Q: The target is a Radical SAM protein.

Target sequence: MDTNGSILTRDYIDELVEAGMTDVGPDLKGFYLESFVRITGVKDHDLAERYHTTAWSAVRYLNEKYKDQVFTGVGIPYNRKLMSLQELGMMGEKLFEIDPEIQVCVLDYRPEFKRLDLIKPNYEEMVAVHRVLSGKGLKTVTCQTEHGHIGPEL

Starting minibinder: SRRERRRELLLLFLPIVLKNHEDEGDYSVELFFGDDVDTAIFTSPNVEIIIIVDDDFRVRVYFFF

Modelled complex:
Amino acid sequence: MDTNGSILTRDYIDELVEAGMTDVGPDLKGFYLESFVRITGVKDHDLAERYHTTAWSAVRYLNEKYKDQVFTGVGIPYNRKLMSLQELGMMGEKLFEIDPEIQVCVLDYRPEFKRLDLIKPNYEEMVAVHRVLSGKGLKTVTCQTEHGHIGPEL
Amino acid sequence: SRRERRRELLLLFLPIVLKNHEDEGDYSVELFFGDDVDTAIFTSPNVEIIIIVDDDFRVRVYFFF
Repeated sequence: MDTNGSILTRDYIDELVEAGMTDVGPDLKGFYLESFVRITGVKDHDLAERYHTTAWSAVRYLNEKYKDQVFTGVGIPYNRKLMSLQELGMMGEKLFEIDPEIQVCVLDYRPEFKRLDLIKPNYEEMVAVHRVLSGKGLKTVTCQTEHGHIGPEL
Repeated sequence: SRRERRRELLLLFLPIVLKNHEDEGDYSVELFFGDDVDTAIFTSPNVEIIIIVDDDFRVRVYFFF
């Protein structure tokens, strides 16, 4: 049975912080479990649910307990074949509820070795991504594009 | 020296990562010791983790799926 050690548990986070971690980059892979499964390819539904729940809990925990000590930058892989802009907006709403100032970087995602062939989002798609998340009130959104990063202000 | 301290910090974090991920299947660890930064890259079927330690002794940990 695979462990969920790739997702930051509270004990793991505490140990990293106690050892002197100063910056952490956790990933959030969708809002819905089905999207998480699509992005990660995790076949065990119970394991996928645990990974998905733990990832969101880790972001909340890092922000609530370690905001003043550790710089957290949330990563979101985006591709239109993996999640809609409406779902991205739901992620934005949930992140806003956690902290409007949380740092978010959205990646123009195309992981060849883990997923079927996908088309990398173009620049205009990533501008739309930026607008969706900023529209939810998040203050520090950046997006990777084929022309470099955009944001936090357009 | 700062180089020695950077390497001590990097080597402190690697066992923590290994403890949490070594049972996830075959993995590799690559170490890069540079002039100003030291890097460890842990790769398994489920995750890529990059640990970067710089001359200011900032320790940055990135998780990629």

A: Every structure and binding outcome discussed here is predicted by computation rather than measured.

Q: What does F63W, in the binder's fourth strand, do?

A: The modelled interface deteriorates. F63 rests against the target's L8, Y12 and V24. Tryptophan keeps those contacts and adds the target's L16, so the contacts alone don't explain the setback.

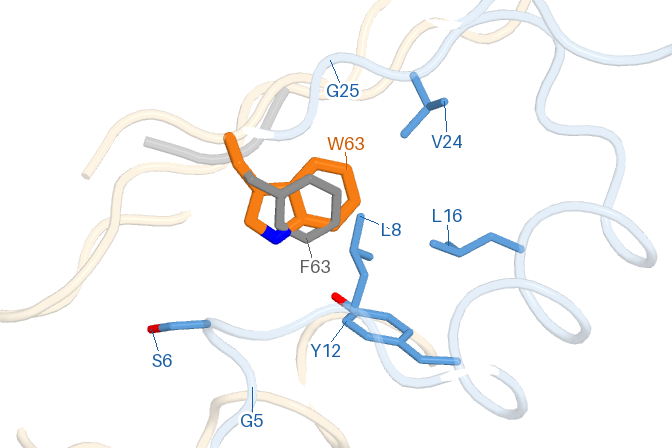
F63W beside target L8, Y12, L16 and V24, with the old side chain gray, the new one orange and target residues blue. In every panel, a dashed line is a polar contact in that particular model; some don't hold up in repeat predictions, and the text doesn't count them.

Q: And V61L, on the same strand?

A: The prediction is essentially unchanged, so valine stays. Leucine retains the contact with target M21 and the backbone hydrogen bonds to target D23 and G25. It also reaches target L16, but the binder's V59 loses touch with M21.

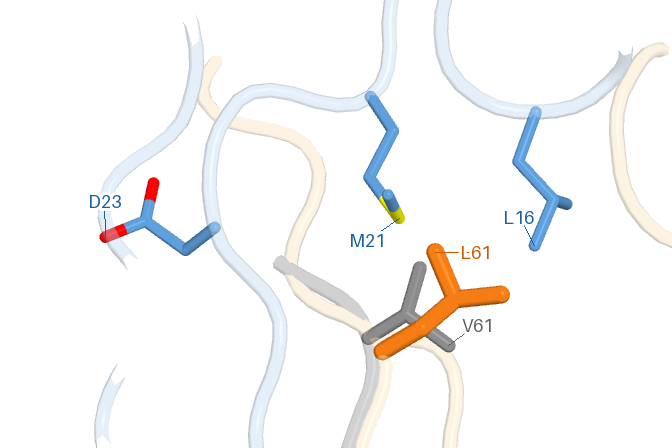
V61L with target L16, M21 and D23.

Q: What about its neighbour, R60F?

A: It is expected to make little difference and isn't kept. Either side chain lies against target D23, suggesting that the positive charge here is dispensable.

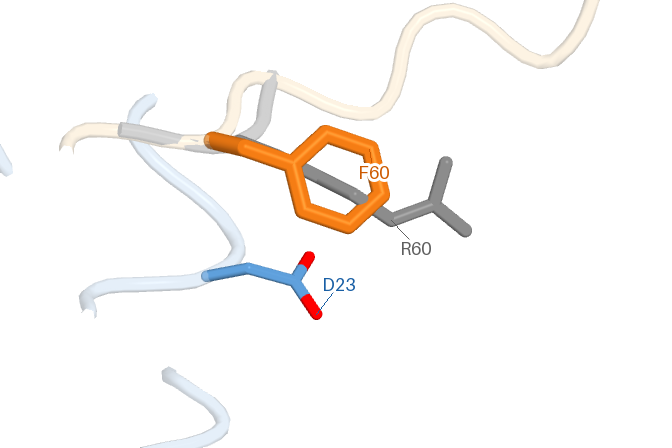
R60F next to target D23.

Q: How does F13W+V47S+R58Y+V59Q fare, spanning the first helix and two strands?

A: The modelled interface deteriorates sharply, and the binder can't be placed reliably. Previously, F13 covered target L16, A19, G20 and M21, V59 also met M21, and R58 formed a salt bridge with target D23. V47 had no stable contact. Disturbing the nonpolar patch may matter, but no single mutation can be blamed.

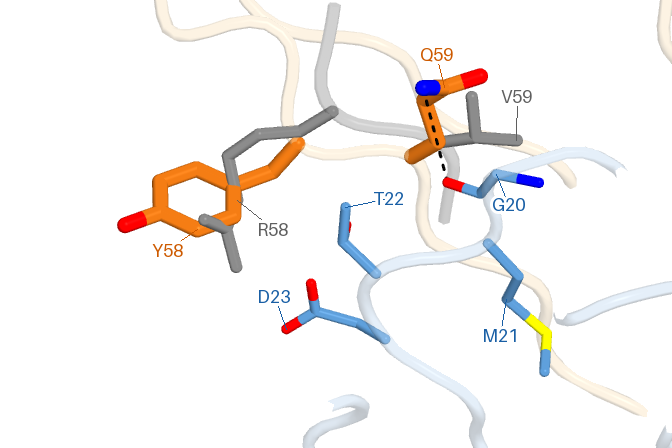
V59Q and R58Y near target G20, M21, T22 and D23.

Q: What happens with I16W+V17W+V47M+F57I?

A: This is expected to hurt badly, with no dependable binding arrangement emerging. Of the replaced residues, only I16 made substantial contact, against target Y12, E15 and L16. Adjacent tryptophans might crowd that side of the helix.

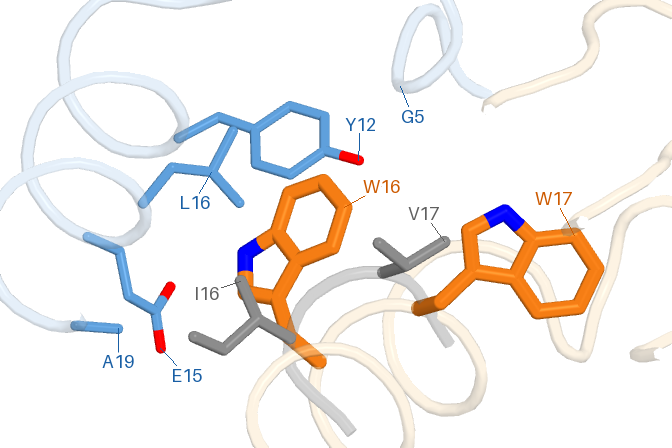
I16W and V17W laid onto the earlier design's pose, near target Y12, E15 and L16.

Q: What if the only mutation is R58S?

A: The modelled interface holds about level, and arginine stays. Serine gives up the salt bridge and merely brushes target T22 and D23, so that charge pair appears to contribute little.

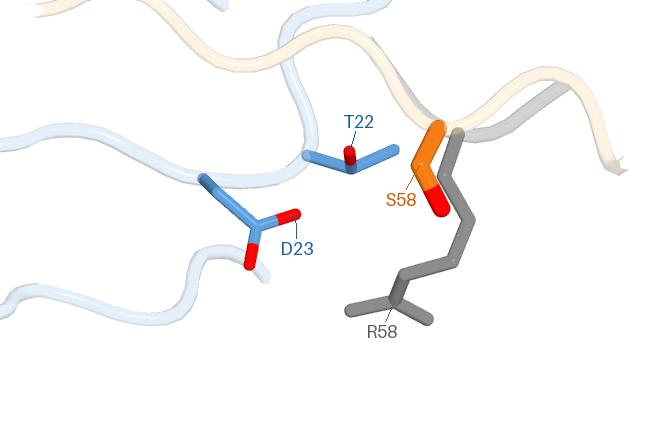
R58S beside target T22 and D23.

Q: And L12H+F13P+F64Q+F65L, in the helix and at the chain's end?

A: A large deterioration is predicted, leaving the binder's position uncertain. L12 and F13 had both met target A19, while F64 grazed target D27 and F65 lay against target S6 and K29. Proline removes an aromatic ring and can break a helix, making it a plausible but unproven cause.

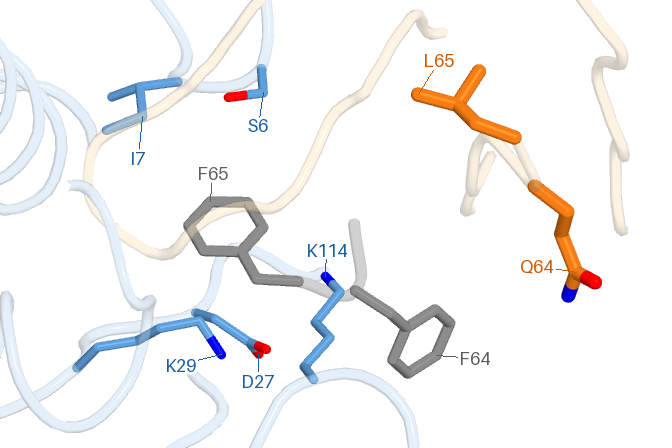
F65L and F64Q laid onto the earlier design's pose, near target S6, D27 and K29.

Q: What comes of F13L+E24A+R58Y+Y62S?

A: It too is expected to hurt greatly, and no trustworthy complex results. The mutations remove F13's ring, R58's charge and the E24 side chain that hydrogen-bonded to the target backbone at G5 and S6. Y62 only skimmed target G25. Their effects can't be separated.

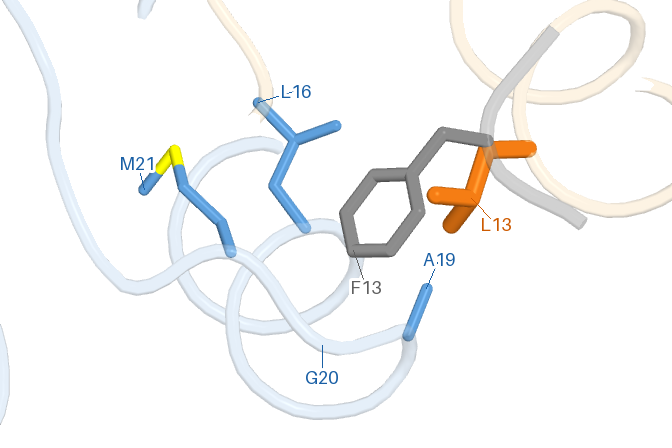
F13L with target L16, A19, G20 and M21.

Q: How about F13S+E24L+R58K+F65L?

A: The modelled interface deteriorates. Small, polar S13 scarcely reaches the patch that phenylalanine covered, L24 loses the loop's hydrogen bonds, and K58 makes no salt bridge. L65 sits against target K29, T40 and Y51 and adds a backbone hydrogen bond to K29, apparently without making up for the losses.

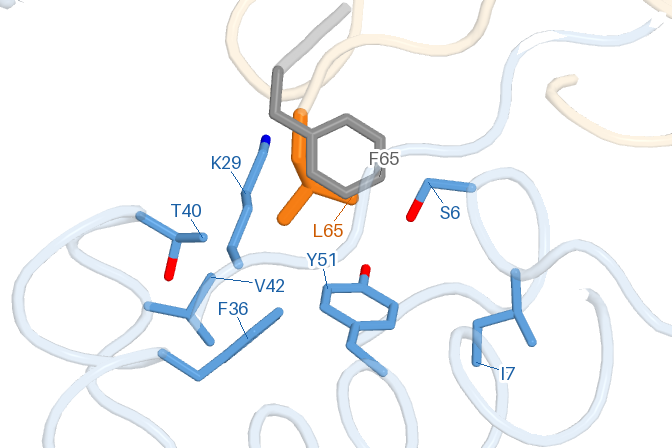
F65L among target S6, K29, T40 and Y51.

Q: What is predicted for F13Y+K19G+N20T+R58I?

A: A steep deterioration, with no reliable placement on the target. K19 had formed a salt bridge with target E15, and N20 had touched target Y12. Glycine may loosen the helix, and Y13 brings a hydroxyl to a largely nonpolar patch, but neither explanation is isolated.

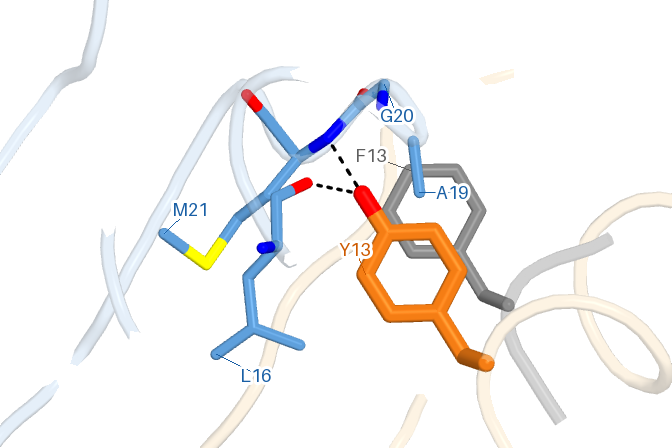
F13Y near target L16, A19, G20 and M21.

Q: And K19R+D23S+R60I+F63D?

A: The combination is expected to hurt. R19 preserves the bridge to target E15, S23 hydrogen-bonds to target N4, and I60 still meets target D23, although R58's bridge disappears. D63 keeps its backbone pairing and touches target L8, but loses Y12 and V24. A charge probably suits that hydrophobic site poorly.

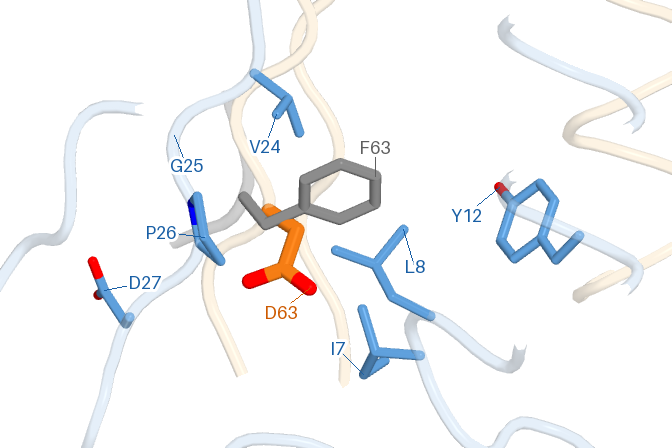
F63D with target L8, Y12, V24 and G25.

Q: What does V61T do alone?

A: The modelled interface deteriorates, though the contacts stay the same. Threonine resembles valine in shape but swaps a methyl for a hydroxyl, so the site beside target M21 seems to prefer a nonpolar side chain.

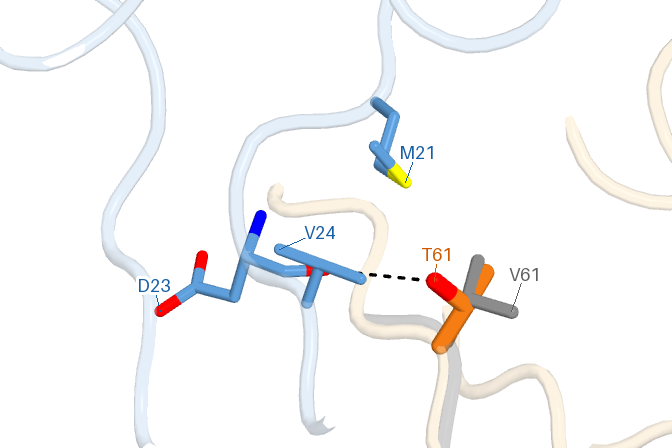
V61T beside target M21, D23 and V24.

Q: How does the trial of I16L+F57V+R58M+F63E turn out?

A: It is expected to hurt severely. The binder shifts, with V57 taking up the backbone pairing to target T22 and D23 that V59 made, and M58 lying against D23. E63 leaves the hydrophobic site for a salt bridge with target K29. The binder's new leucine retains target L16 but loses Y12 and E15.

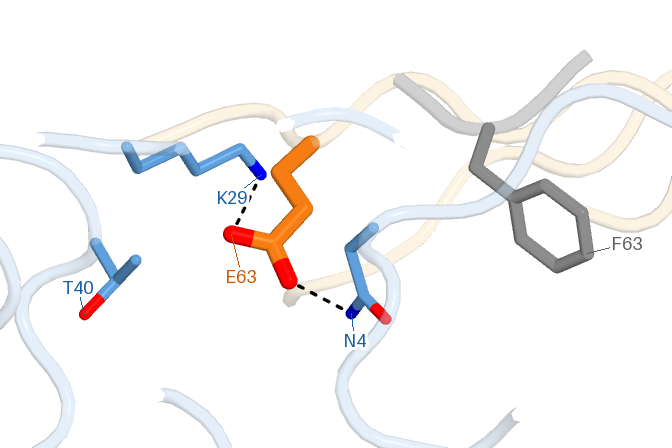
F63E with the old binder laid onto the new pose, near target N4, K29 and T40.

Q: What about V59Y, in the fourth strand?

A: The modelled interface deteriorates markedly. Tyrosine keeps valine's hydrogen bonds and its contact with target M21, even adding G20, so lost contacts aren't the explanation. The ring may be too bulky here.

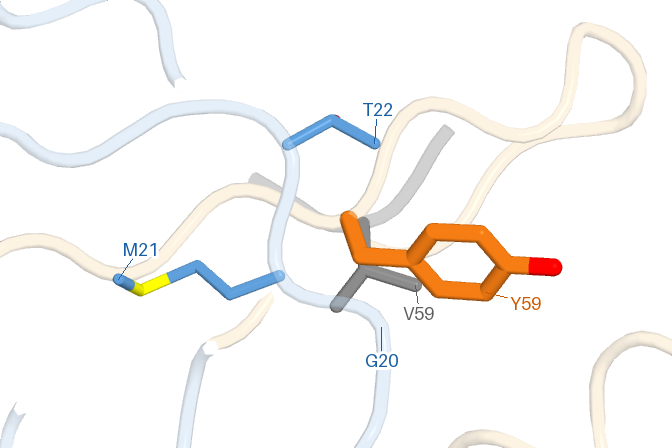
V59Y next to target G20, M21 and T22.

Q: And N20Y, in the first helix?

A: The modelled interface improves, making this the best design so far. Tyrosine still leans on target Y12 and now also touches and hydrogen-bonds to target E15. Its longer reach and hydroxyl tip plausibly suit these aromatic and acidic neighbours, although the binder's L12 loses contact with target A19.

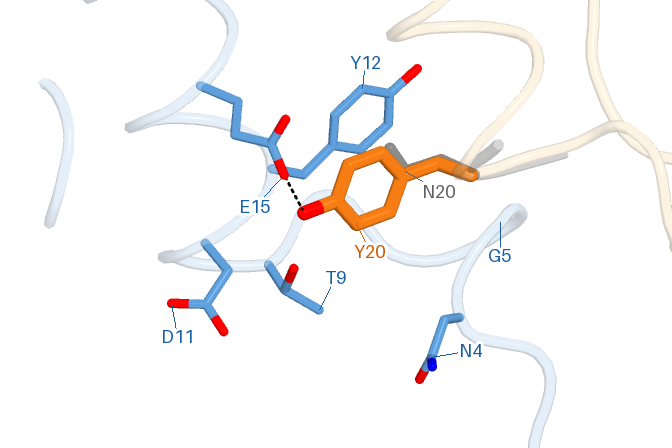
N20Y near target D11, Y12 and E15.

Q: With Y20 carried forward, what does L12K+G25E+V61I+F64H do?

A: It is expected to help, and becomes the best design so far. K12 rests on target A19 and hydrogen-bonds to its backbone. I61 adds target L16 to its M21 contact, and H64 hydrogen-bonds to target D27, which phenylalanine only grazed. The binder's loop position 25 stays without steady contact. Some packing against target E15 and G5 is lost, and the gain can't be assigned to any one mutation.

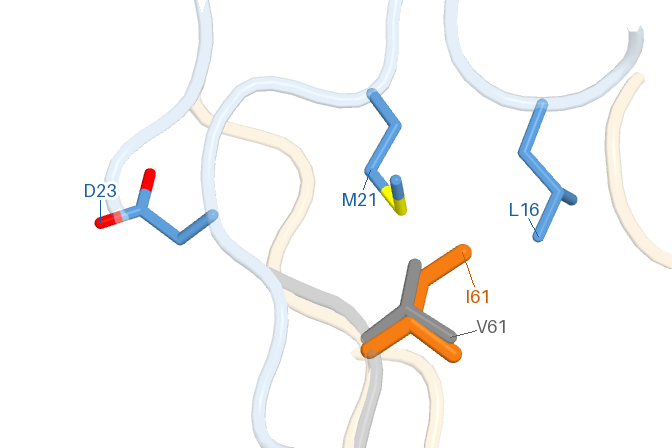
V61I with target L16, M21 and D23.

Q: What about adding E48K, in the third strand?

A: No real change is predicted, and it isn't kept. Neither residue makes lasting contact with the target, which may be why reversing the charge is tolerated. The binder's I61 loses its touch on target L16 without evident cost.

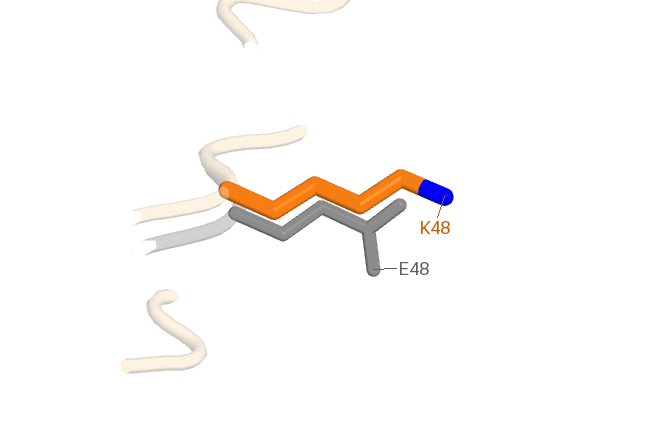
E48K, with no target residue close enough to be drawn.

Q: Which design comes out best overall?

A: The one carrying L12K+N20Y+G25E+V61I+F64H, whose interface is confidently modelled and improves on the start.

Final sequence: SRRERRRELLLKFLPIVLKYHEDEEDYSVELFFGDDVDTAIFTSPNVEIIIIVDDDFRVRIYFHF

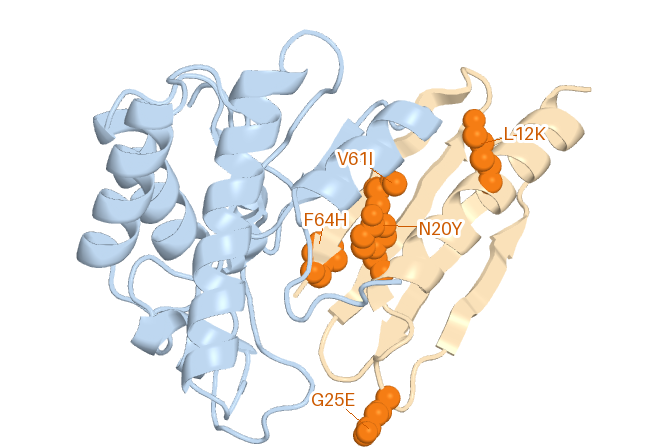
The whole final complex, with the target pale blue, the binder pale orange and side chains that differ from the start as orange spheres.

Q: What does this target want from a binder?

A: The predictions favor a strand whose positions 59, 61 and 63 pair with the target backbone between T22 and D27. They prefer compact valine at 59, an aliphatic side chain at 61, and phenylalanine at 63 against target L8, Y12, L16 and V24. Alongside, the helix lays nonpolar F13 and I16 over the target surface from Y12 to M21, while tyrosine at 20 links target Y12 and E15. The binder's K12 and H64 add hydrogen bonds, though they are supported only as part of a group, and its charges at 58 and 60 seem optional.

The predictions argue against tyrosine at 59, threonine at 61 and tryptophan at 63. Every combination that replaces F13 or puts an acid at 63 is also expected to hurt, though neither change is tested alone.